Client: This site on a bacterial DUF2132 domain-containing protein sets greasy tryptophan and valine side chains beside acidic ones, so a binder has to cover nonpolar surface while accommodating charges that prefer water.

The target sequence is: MNEEQTGEEQTSEEQNNDPLHGVTLKNMVTYLVDCYGWDKLGDWTRIRCFMINPTLNSSLKFLRRTPWARAKVEDLYVVTKWNQQHKAKRGGRSRSESSS

The starting minibinder, 83 residues long, is: SNMSVRELVRLARRLLRKIREIGGLSPVQQLMAAFVEDQGRNIPDDSPEAKRVLRHLVRRLRRDLREAREAAGLPPGEDDEEQ

A model of the two together, with the target as the first chain:
Amino acid sequence: MNEEQTGEEQTSEEQNNDPLHGVTLKNMVTYLVDCYGWDKLGDWTRIRCFMINPTLNSSLKFLRRTPWARAKVEDLYVVTKWNQQHKAKRGGRSRSESSS
Amino acid sequence: SNMSVRELVRLARRLLRKIREIGGLSPVQQLMAAFVEDQGRNIPDDSPEAKRVLRHLVRRLRRDLREAREAAGLPPGEDDEEQ
């Protein structure tokens, strides 16, 4: 019997360095819907449950069992969260690009 | 590893370029590219939060590149050639 290998080299510091640490799937979807609405979220992710009769509960059920869809939501959340935090700081201006 | 923001931005740019060349970027990947370009122009000093986000994106972009190569019938690459 090997007595070594408690096996948990993973530290809480590594967990805290994950941008998704402490963020539930419910929090991600709720946040993204607040930022973009169901329509844009569905269009950008191509996830049908965001396009057809979307509800938070149906979305969570689908995402929990569908790894590729969950990954799309996670990626979008991470980028969106960062952009919102830094947009408020910069006071950016929304205007169409002009060719002058 | 303990890469700098600048090193992470450079790596993310390379991965996005390779994915774009194979079949273009998805809408989510386009948002990632815009984020990476913003960081490249306004590189924060040593922001732990920026590094955390960039490491996440690099990990996902490596997977995306592998999947893009497979879908296009291209040979798998370990990483970038740069490693």

How do they fit together?

Consultant: The structures and outcomes here are all computed rather than measured, so real binding may differ. From the binder's second helix, Pro27 and Leu31 rest on target Trp44, Met32 on target Asp75, and Phe35 on target Trp82. From its third helix, Val53 and His56 cover the target's Pro19, Val78 and Trp82, while Arg60 forms salt bridges with target Glu74 and Asp75.

Client: What does Met32Leu do in the binder's second helix?

Consultant: Predicted affinity is essentially unchanged. Leucine lies against target Asp75 as methionine does, suggesting that either nonpolar chain can fill this space. The starting design remains the current lead.

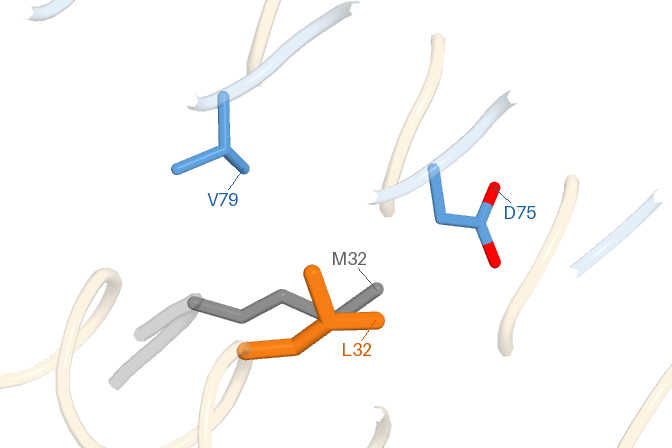
Met32Leu beside target Asp75 and Val79, with the old side chain gray, the new one orange and target residues blue. The close-ups each come from a single predicted structure, whose polar contacts are dashed; the text follows the consensus of the predictions, so the two can differ.

Client: And His56Ile, in the third helix?

Consultant: It is predicted to impair binding severely. Histidine touches target Pro19 and Val78 and hydrogen-bonds to Asp75, whereas the mutant cannot be placed reliably. A flat ring may suit this surface better than a branched chain.

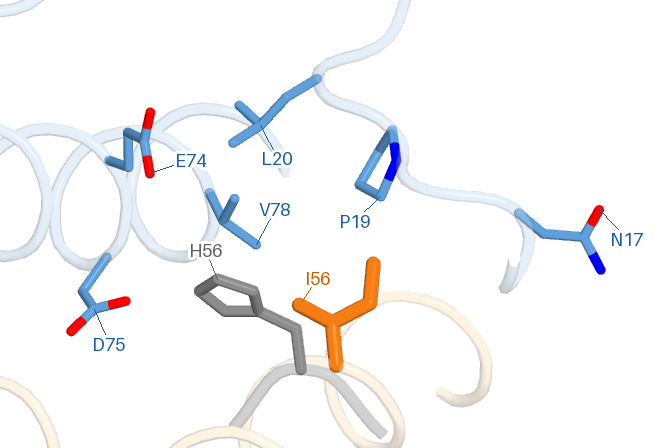
His56Ile near target Pro19, Asp75 and Val78.

Client: What about Met32Arg/His56Arg?

Consultant: This design is far less likely to bind, by the model. Both original residues contact target Asp75, so arginines might seem suitable, yet no dependable arrangement emerges. Nearby opposite charge is apparently not enough, though either mutation could be responsible.

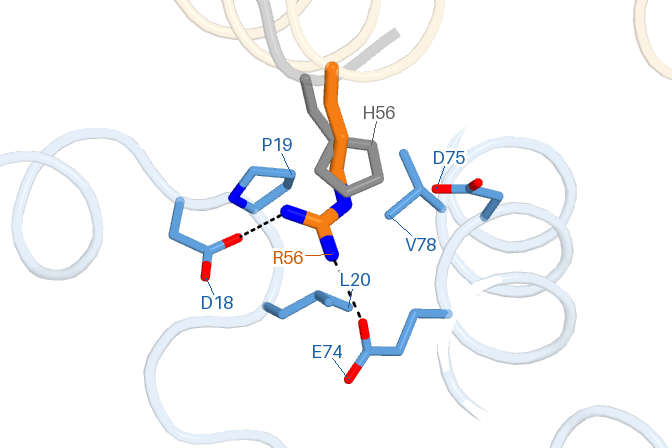
His56Arg near target Pro19, Glu74, Asp75 and Val78.

Client: How does Leu31Phe/Glu49Val fare?

Consultant: Predicted affinity falls. In the current lead, binder Leu31 meets target Trp44, and binder Glu49 meets target Trp82. One mutation adds bulk and the other removes a charge, but the resulting placement is too uncertain to show which matters.

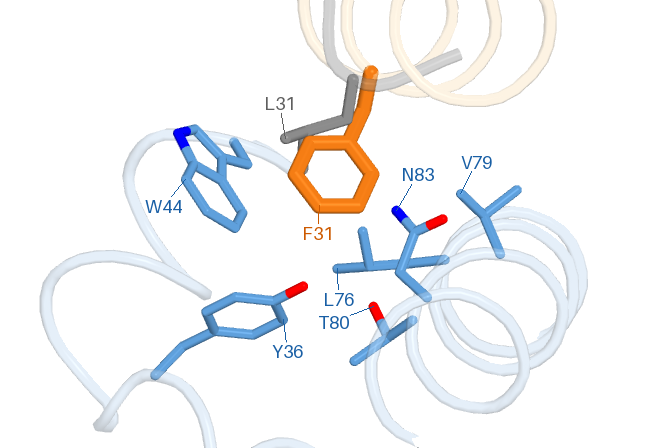
Leu31Phe among target Tyr36, Trp44, Leu76 and Val79.

Client: What happens with Val53Lys, in the third helix?

Consultant: The modelled interface improves greatly, and this becomes the current lead. Valine touches target Val78 and Trp82; lysine keeps only Trp82, where its long chain and positive charge may suit the aromatic ring. The binder also shifts, bringing its Val28, Met32 and His56 against target Leu76, Val79 and Trp82, respectively. Binder Gln39 and Ala50 leave Trp82, and His56 loses its hydrogen bond to target Asp75.

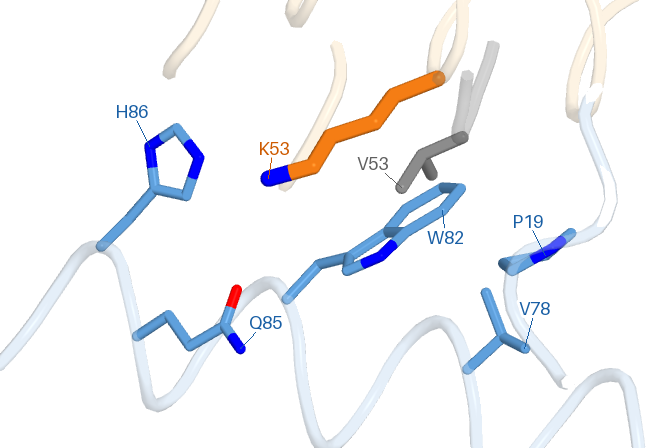
Val53Lys beside target Val78 and Trp82.

Client: With Lys53 in place, what does Phe35Glu/Arg41Gln do?

Consultant: Predicted affinity falls sharply. Binder Phe35 spans target Trp82, Asn83 and His86, while glutamate retains only Trp82. Trading a broad ring for a charge is a plausible cost. Binder position 41, in a loop, has no lasting target contact either way, but its contribution cannot be excluded.

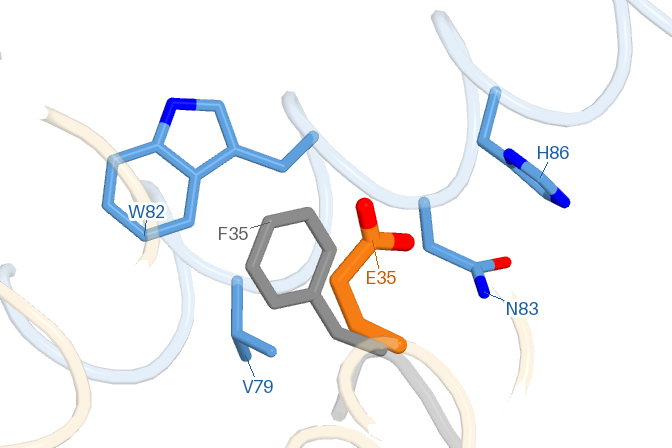
Phe35Glu facing target Trp82, Asn83 and His86.

Client: And Phe35Asp/Arg41Ala?

Consultant: The model makes this design much less likely to bind. It finds no trustworthy placement, so the new contacts are unknown. Short, charged aspartate probably replaces little of the ring's coverage of target Trp82, although the binder's loop changes too.

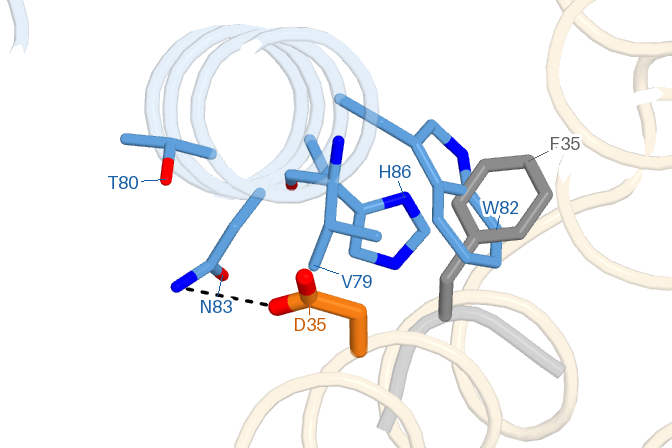
Phe35Asp near target Val79, Trp82, Asn83 and His86.

Client: What about Phe35Asn alone?

Consultant: It is predicted to impair binding heavily, and the complex is again poorly defined. Asparagine is neutral and binder Arg41 is intact, so this loss needs neither an added charge nor a loop change. The current lead, as it stands, seems to depend on phenylalanine's packing around target Trp82.

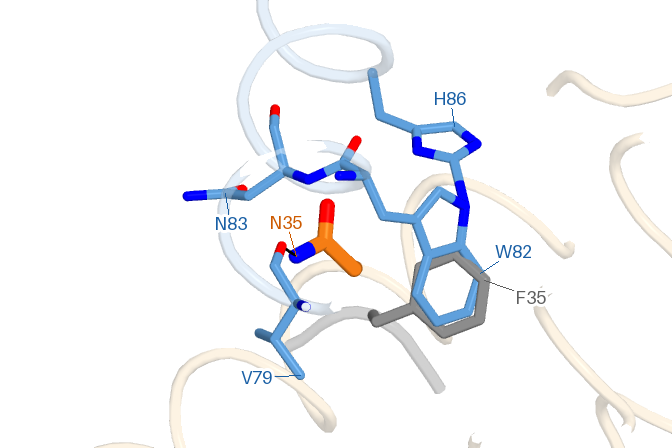
Phe35Asn beside target Trp82, Asn83 and His86.

Client: How does Lys53Val/Arg66Glu compare?

Consultant: The modelled interface deteriorates markedly. Valine regains target Val78, but the binder moves, taking its Val28 off target Leu76 and its His56 off target Trp82. Binder position 66 makes no consistent contact before or after, so the reversion is the likelier cause, though this pair does not isolate it.

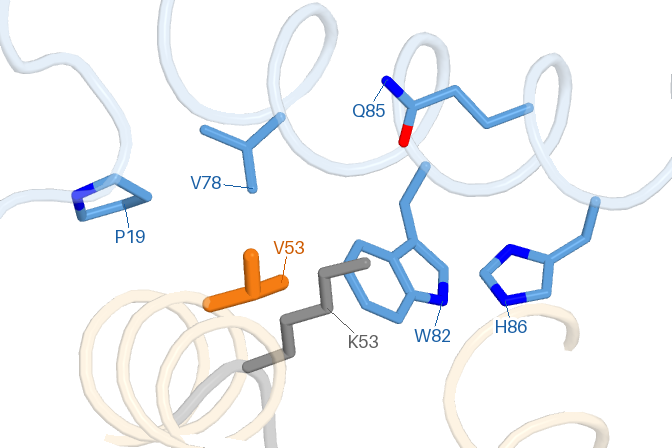
Lys53Val near target Pro19, Val78 and Trp82.

Client: What does Asp64Asn do, further along the third helix?

Consultant: Predicted affinity rises, and the current lead now carries Val53Lys/Asp64Asn. Aspartate has no stable target contact, and asparagine only grazes target Asp75, so contacts explain little. Removing a negative charge near an acidic patch may relieve repulsion.

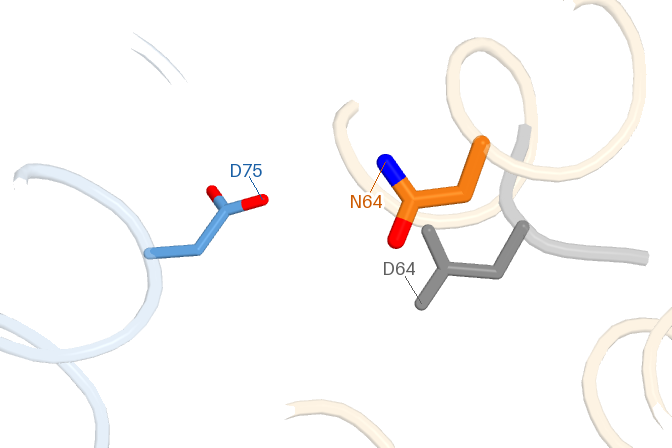
Asp64Asn opposite target Asp75.

Client: What comes of Lys53Trp/Asn64Arg?

Consultant: Predicted affinity drops steeply. Tryptophan reaches target Pro19, Val78 and Lys81 as well as Trp82, and arginine forms a salt bridge with target Asp75. Those gains do not explain the result. Binder His56 does lose target Trp82, perhaps displaced by its bulky neighbor, but the mutations' effects cannot be separated.

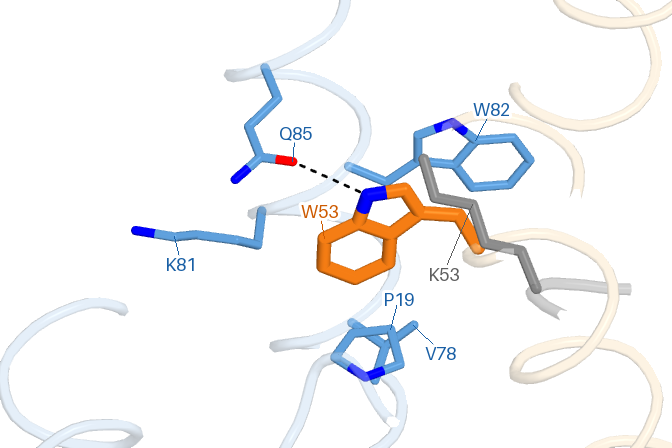
Lys53Trp among target Pro19, Val78, Lys81 and Trp82.

Client: And Lys53Val by itself?

Consultant: It is predicted to impair binding greatly. Valine again touches target Val78 and Trp82, and the binder repositions, its Leu31 leaving target Val79 and its His56 leaving Trp82. This isolates position 53, and suggests that lysine helps set how the whole binder sits.

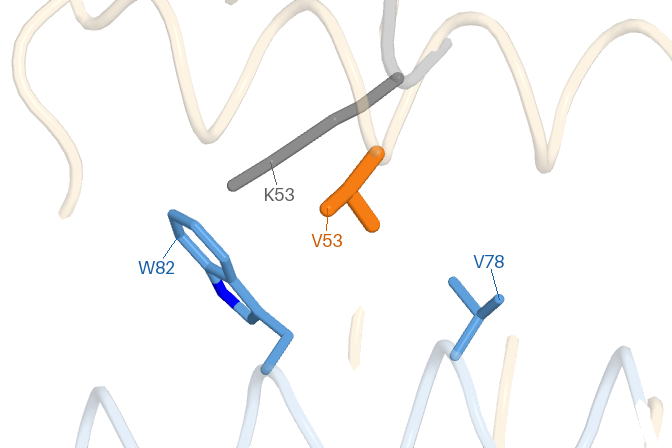
Lys53Val against target Val78 and Trp82.

Client: What is the effect of Arg60Gln, in the third helix?

Consultant: The modelled interface deteriorates badly. Arginine pairs with target Glu74 and Asp75 and hydrogen-bonds to the backbone of target Ala71. Shorter, neutral glutamine merely brushes Asp75, and the binder shifts. This acidic patch appears to need arginine's reach and charge.

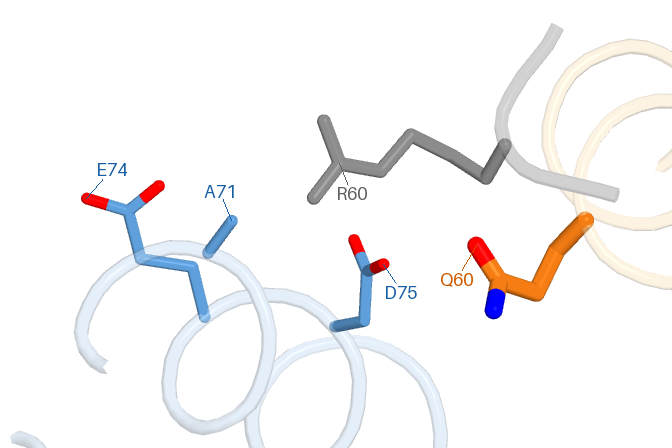
Arg60Gln facing target Ala71, Glu74 and Asp75.

Client: How about Phe35Ile/Arg60Lys?

Consultant: By the model, binding becomes far less likely, with no reliable arrangement to inspect. Isoleucine stays nonpolar but lacks the ring that meets target Trp82 and Asn83. Lysine stays positive but lacks arginine's broad hydrogen-bonding group. Either difference could matter, however conservative it looks.

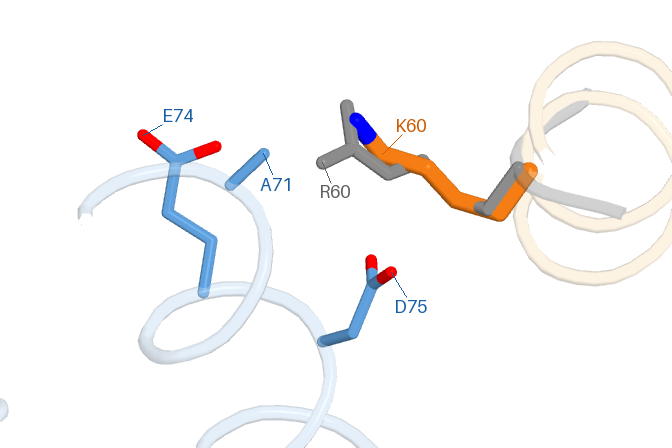
Arg60Lys, laid onto the earlier design's pose, near target Ala71, Glu74 and Asp75.

Client: And Pro27Ala/Arg60Gln?

Consultant: Predicted affinity falls a long way. Alanine keeps proline's contact with target Trp44, and glutamine hydrogen-bonds to target Asp75, but arginine's salt bridges are gone. Since Arg60Gln alone is so costly, it probably accounts for this loss too.

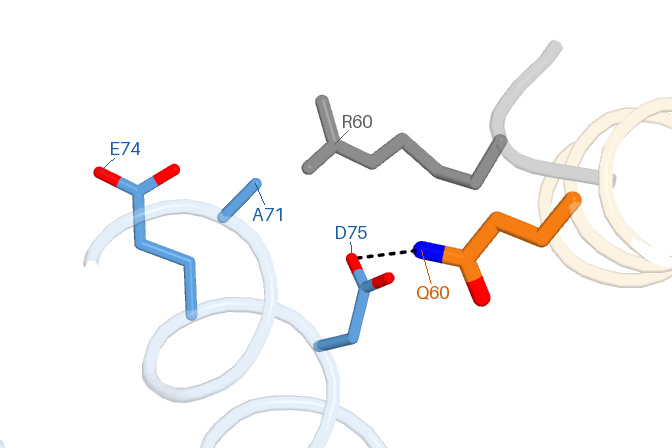
Arg60Gln beside target Ala71, Glu74 and Asp75.

Client: What does Phe35Asn/His56Trp do?

Consultant: It is predicted to improve binding, and both mutations join the current lead. Tryptophan keeps histidine's contacts with target Pro19 and Trp82 and adds Val78. Binder Asn35 meets target Val79 and Trp82, where phenylalanine meets Trp82 and Asn83, and binder Asn64 gains a hydrogen bond to target Asp75. Phe35Asn alone is harmful in an earlier lead, so the larger ring at 56 may compensate, but no design tests His56Trp separately.

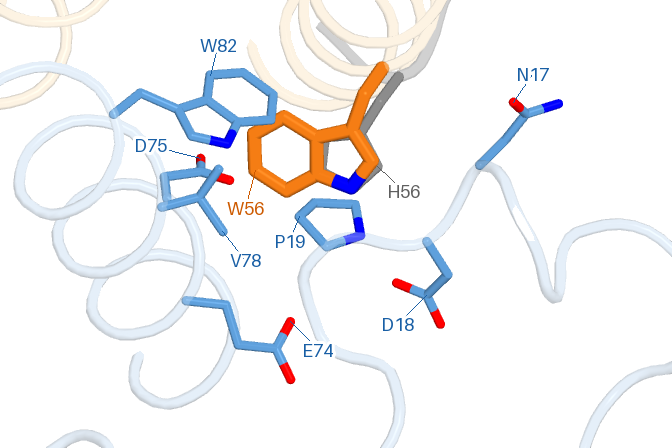
His56Trp among target Pro19, Val78 and Trp82.

Client: From there, what happens with Lys53Gly/Arg60Ala?

Consultant: The modelled interface deteriorates severely. Glycine scarcely reaches target Trp82, alanine holds none of arginine's contacts with the acidic patch, and binder Trp56 also loses Trp82. Both truncations plausibly contribute, and glycine may loosen the helix as well.

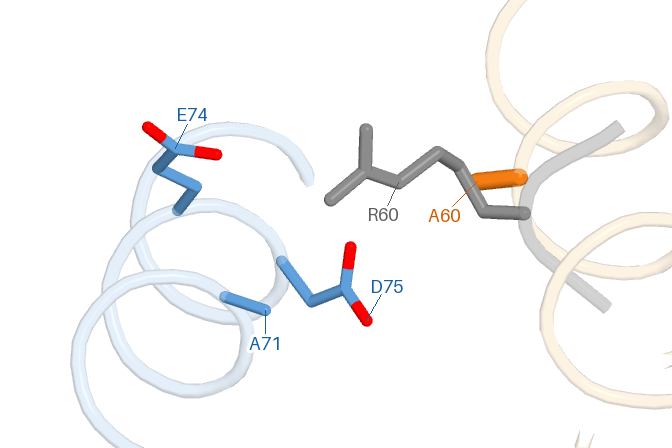
Arg60Ala opposite target Ala71, Glu74 and Asp75.

Client: What about Val28Lys/Arg52His?

Consultant: Predicted affinity is much lower. Lysine keeps valine's contacts with target Asp75 and Leu76 and adds a salt bridge to Asp75. Histidine stays on target Asn17 and adds a hydrogen bond to its backbone. However, the binder shifts: its Met32 leaves target Asp75, its Leu57 leaves target Trp82, and its Arg60 loses the bond to target Ala71. The new polar contacts may come at the expense of the overall fit.

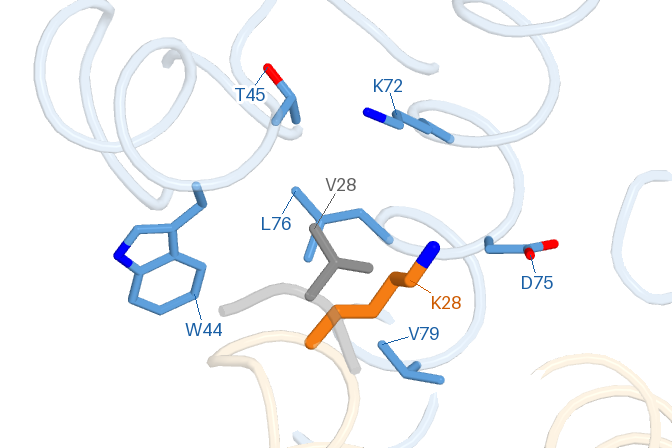
Val28Lys near target Trp44, Asp75 and Leu76.

Client: And Leu31Val, in the second helix?

Consultant: The modelled interface is about as good as before, so the current lead keeps leucine. Valine still meets target Trp44 and also touches Val79. Elsewhere, binder Asn35 gains a hydrogen bond to target Asn83, while binder Glu49 loses a salt bridge to target Lys89. Gains and losses seem to balance.

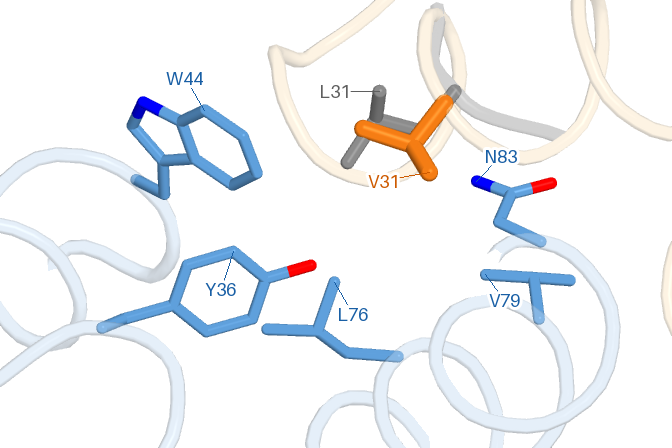
Leu31Val beside target Trp44, Val79 and Asn83.

Client: Which design comes out best overall?

Consultant: The one carrying Phe35Asn/Val53Lys/His56Trp/Asp64Asn. Its interface is confidently modelled, and it is predicted to bind far better than the starting design.

Its sequence is: SNMSVRELVRLARRLLRKIREIGGLSPVQQLMAANVEDQGRNIPDDSPEAKRKLRWLVRRLRRNLREAREAAGLPPGEDDEEQ

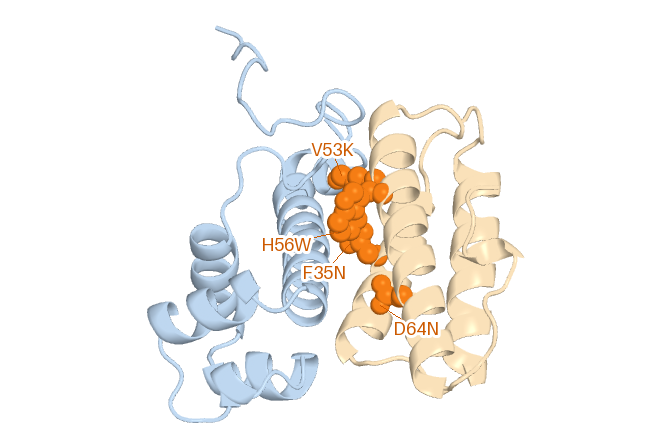
The whole final complex, with the target pale blue, the binder pale orange and side chains that differ from the start as orange spheres.

Client: So what does this target want from a binder?

Consultant: The predictions favor an interface carried by the binder's third helix: Lys53 against target Trp82, an aromatic ring at 56 over target Pro19, Val78 and Trp82, and Arg60 engaging target Ala71, Glu74 and Asp75. At binder position 64, near that acidic patch, they prefer neutral asparagine to aspartate.

On the second helix, they favor modest nonpolar side chains at 27, 28, 31 and 32, covering the target around Trp44, Leu76 and Val79, with valine tolerated at 31 and leucine at 32. Binder position 35 depends on context: phenylalanine is preferred alongside His56, while asparagine works in the design with Trp56.

They argue against valine at 53, isoleucine at 56 and replacing Arg60, and, less cleanly, against acidic residues at 35. Nor do they reliably reward extra bulk or salt bridges, since designs that gain these while disturbing existing contacts can fare much worse.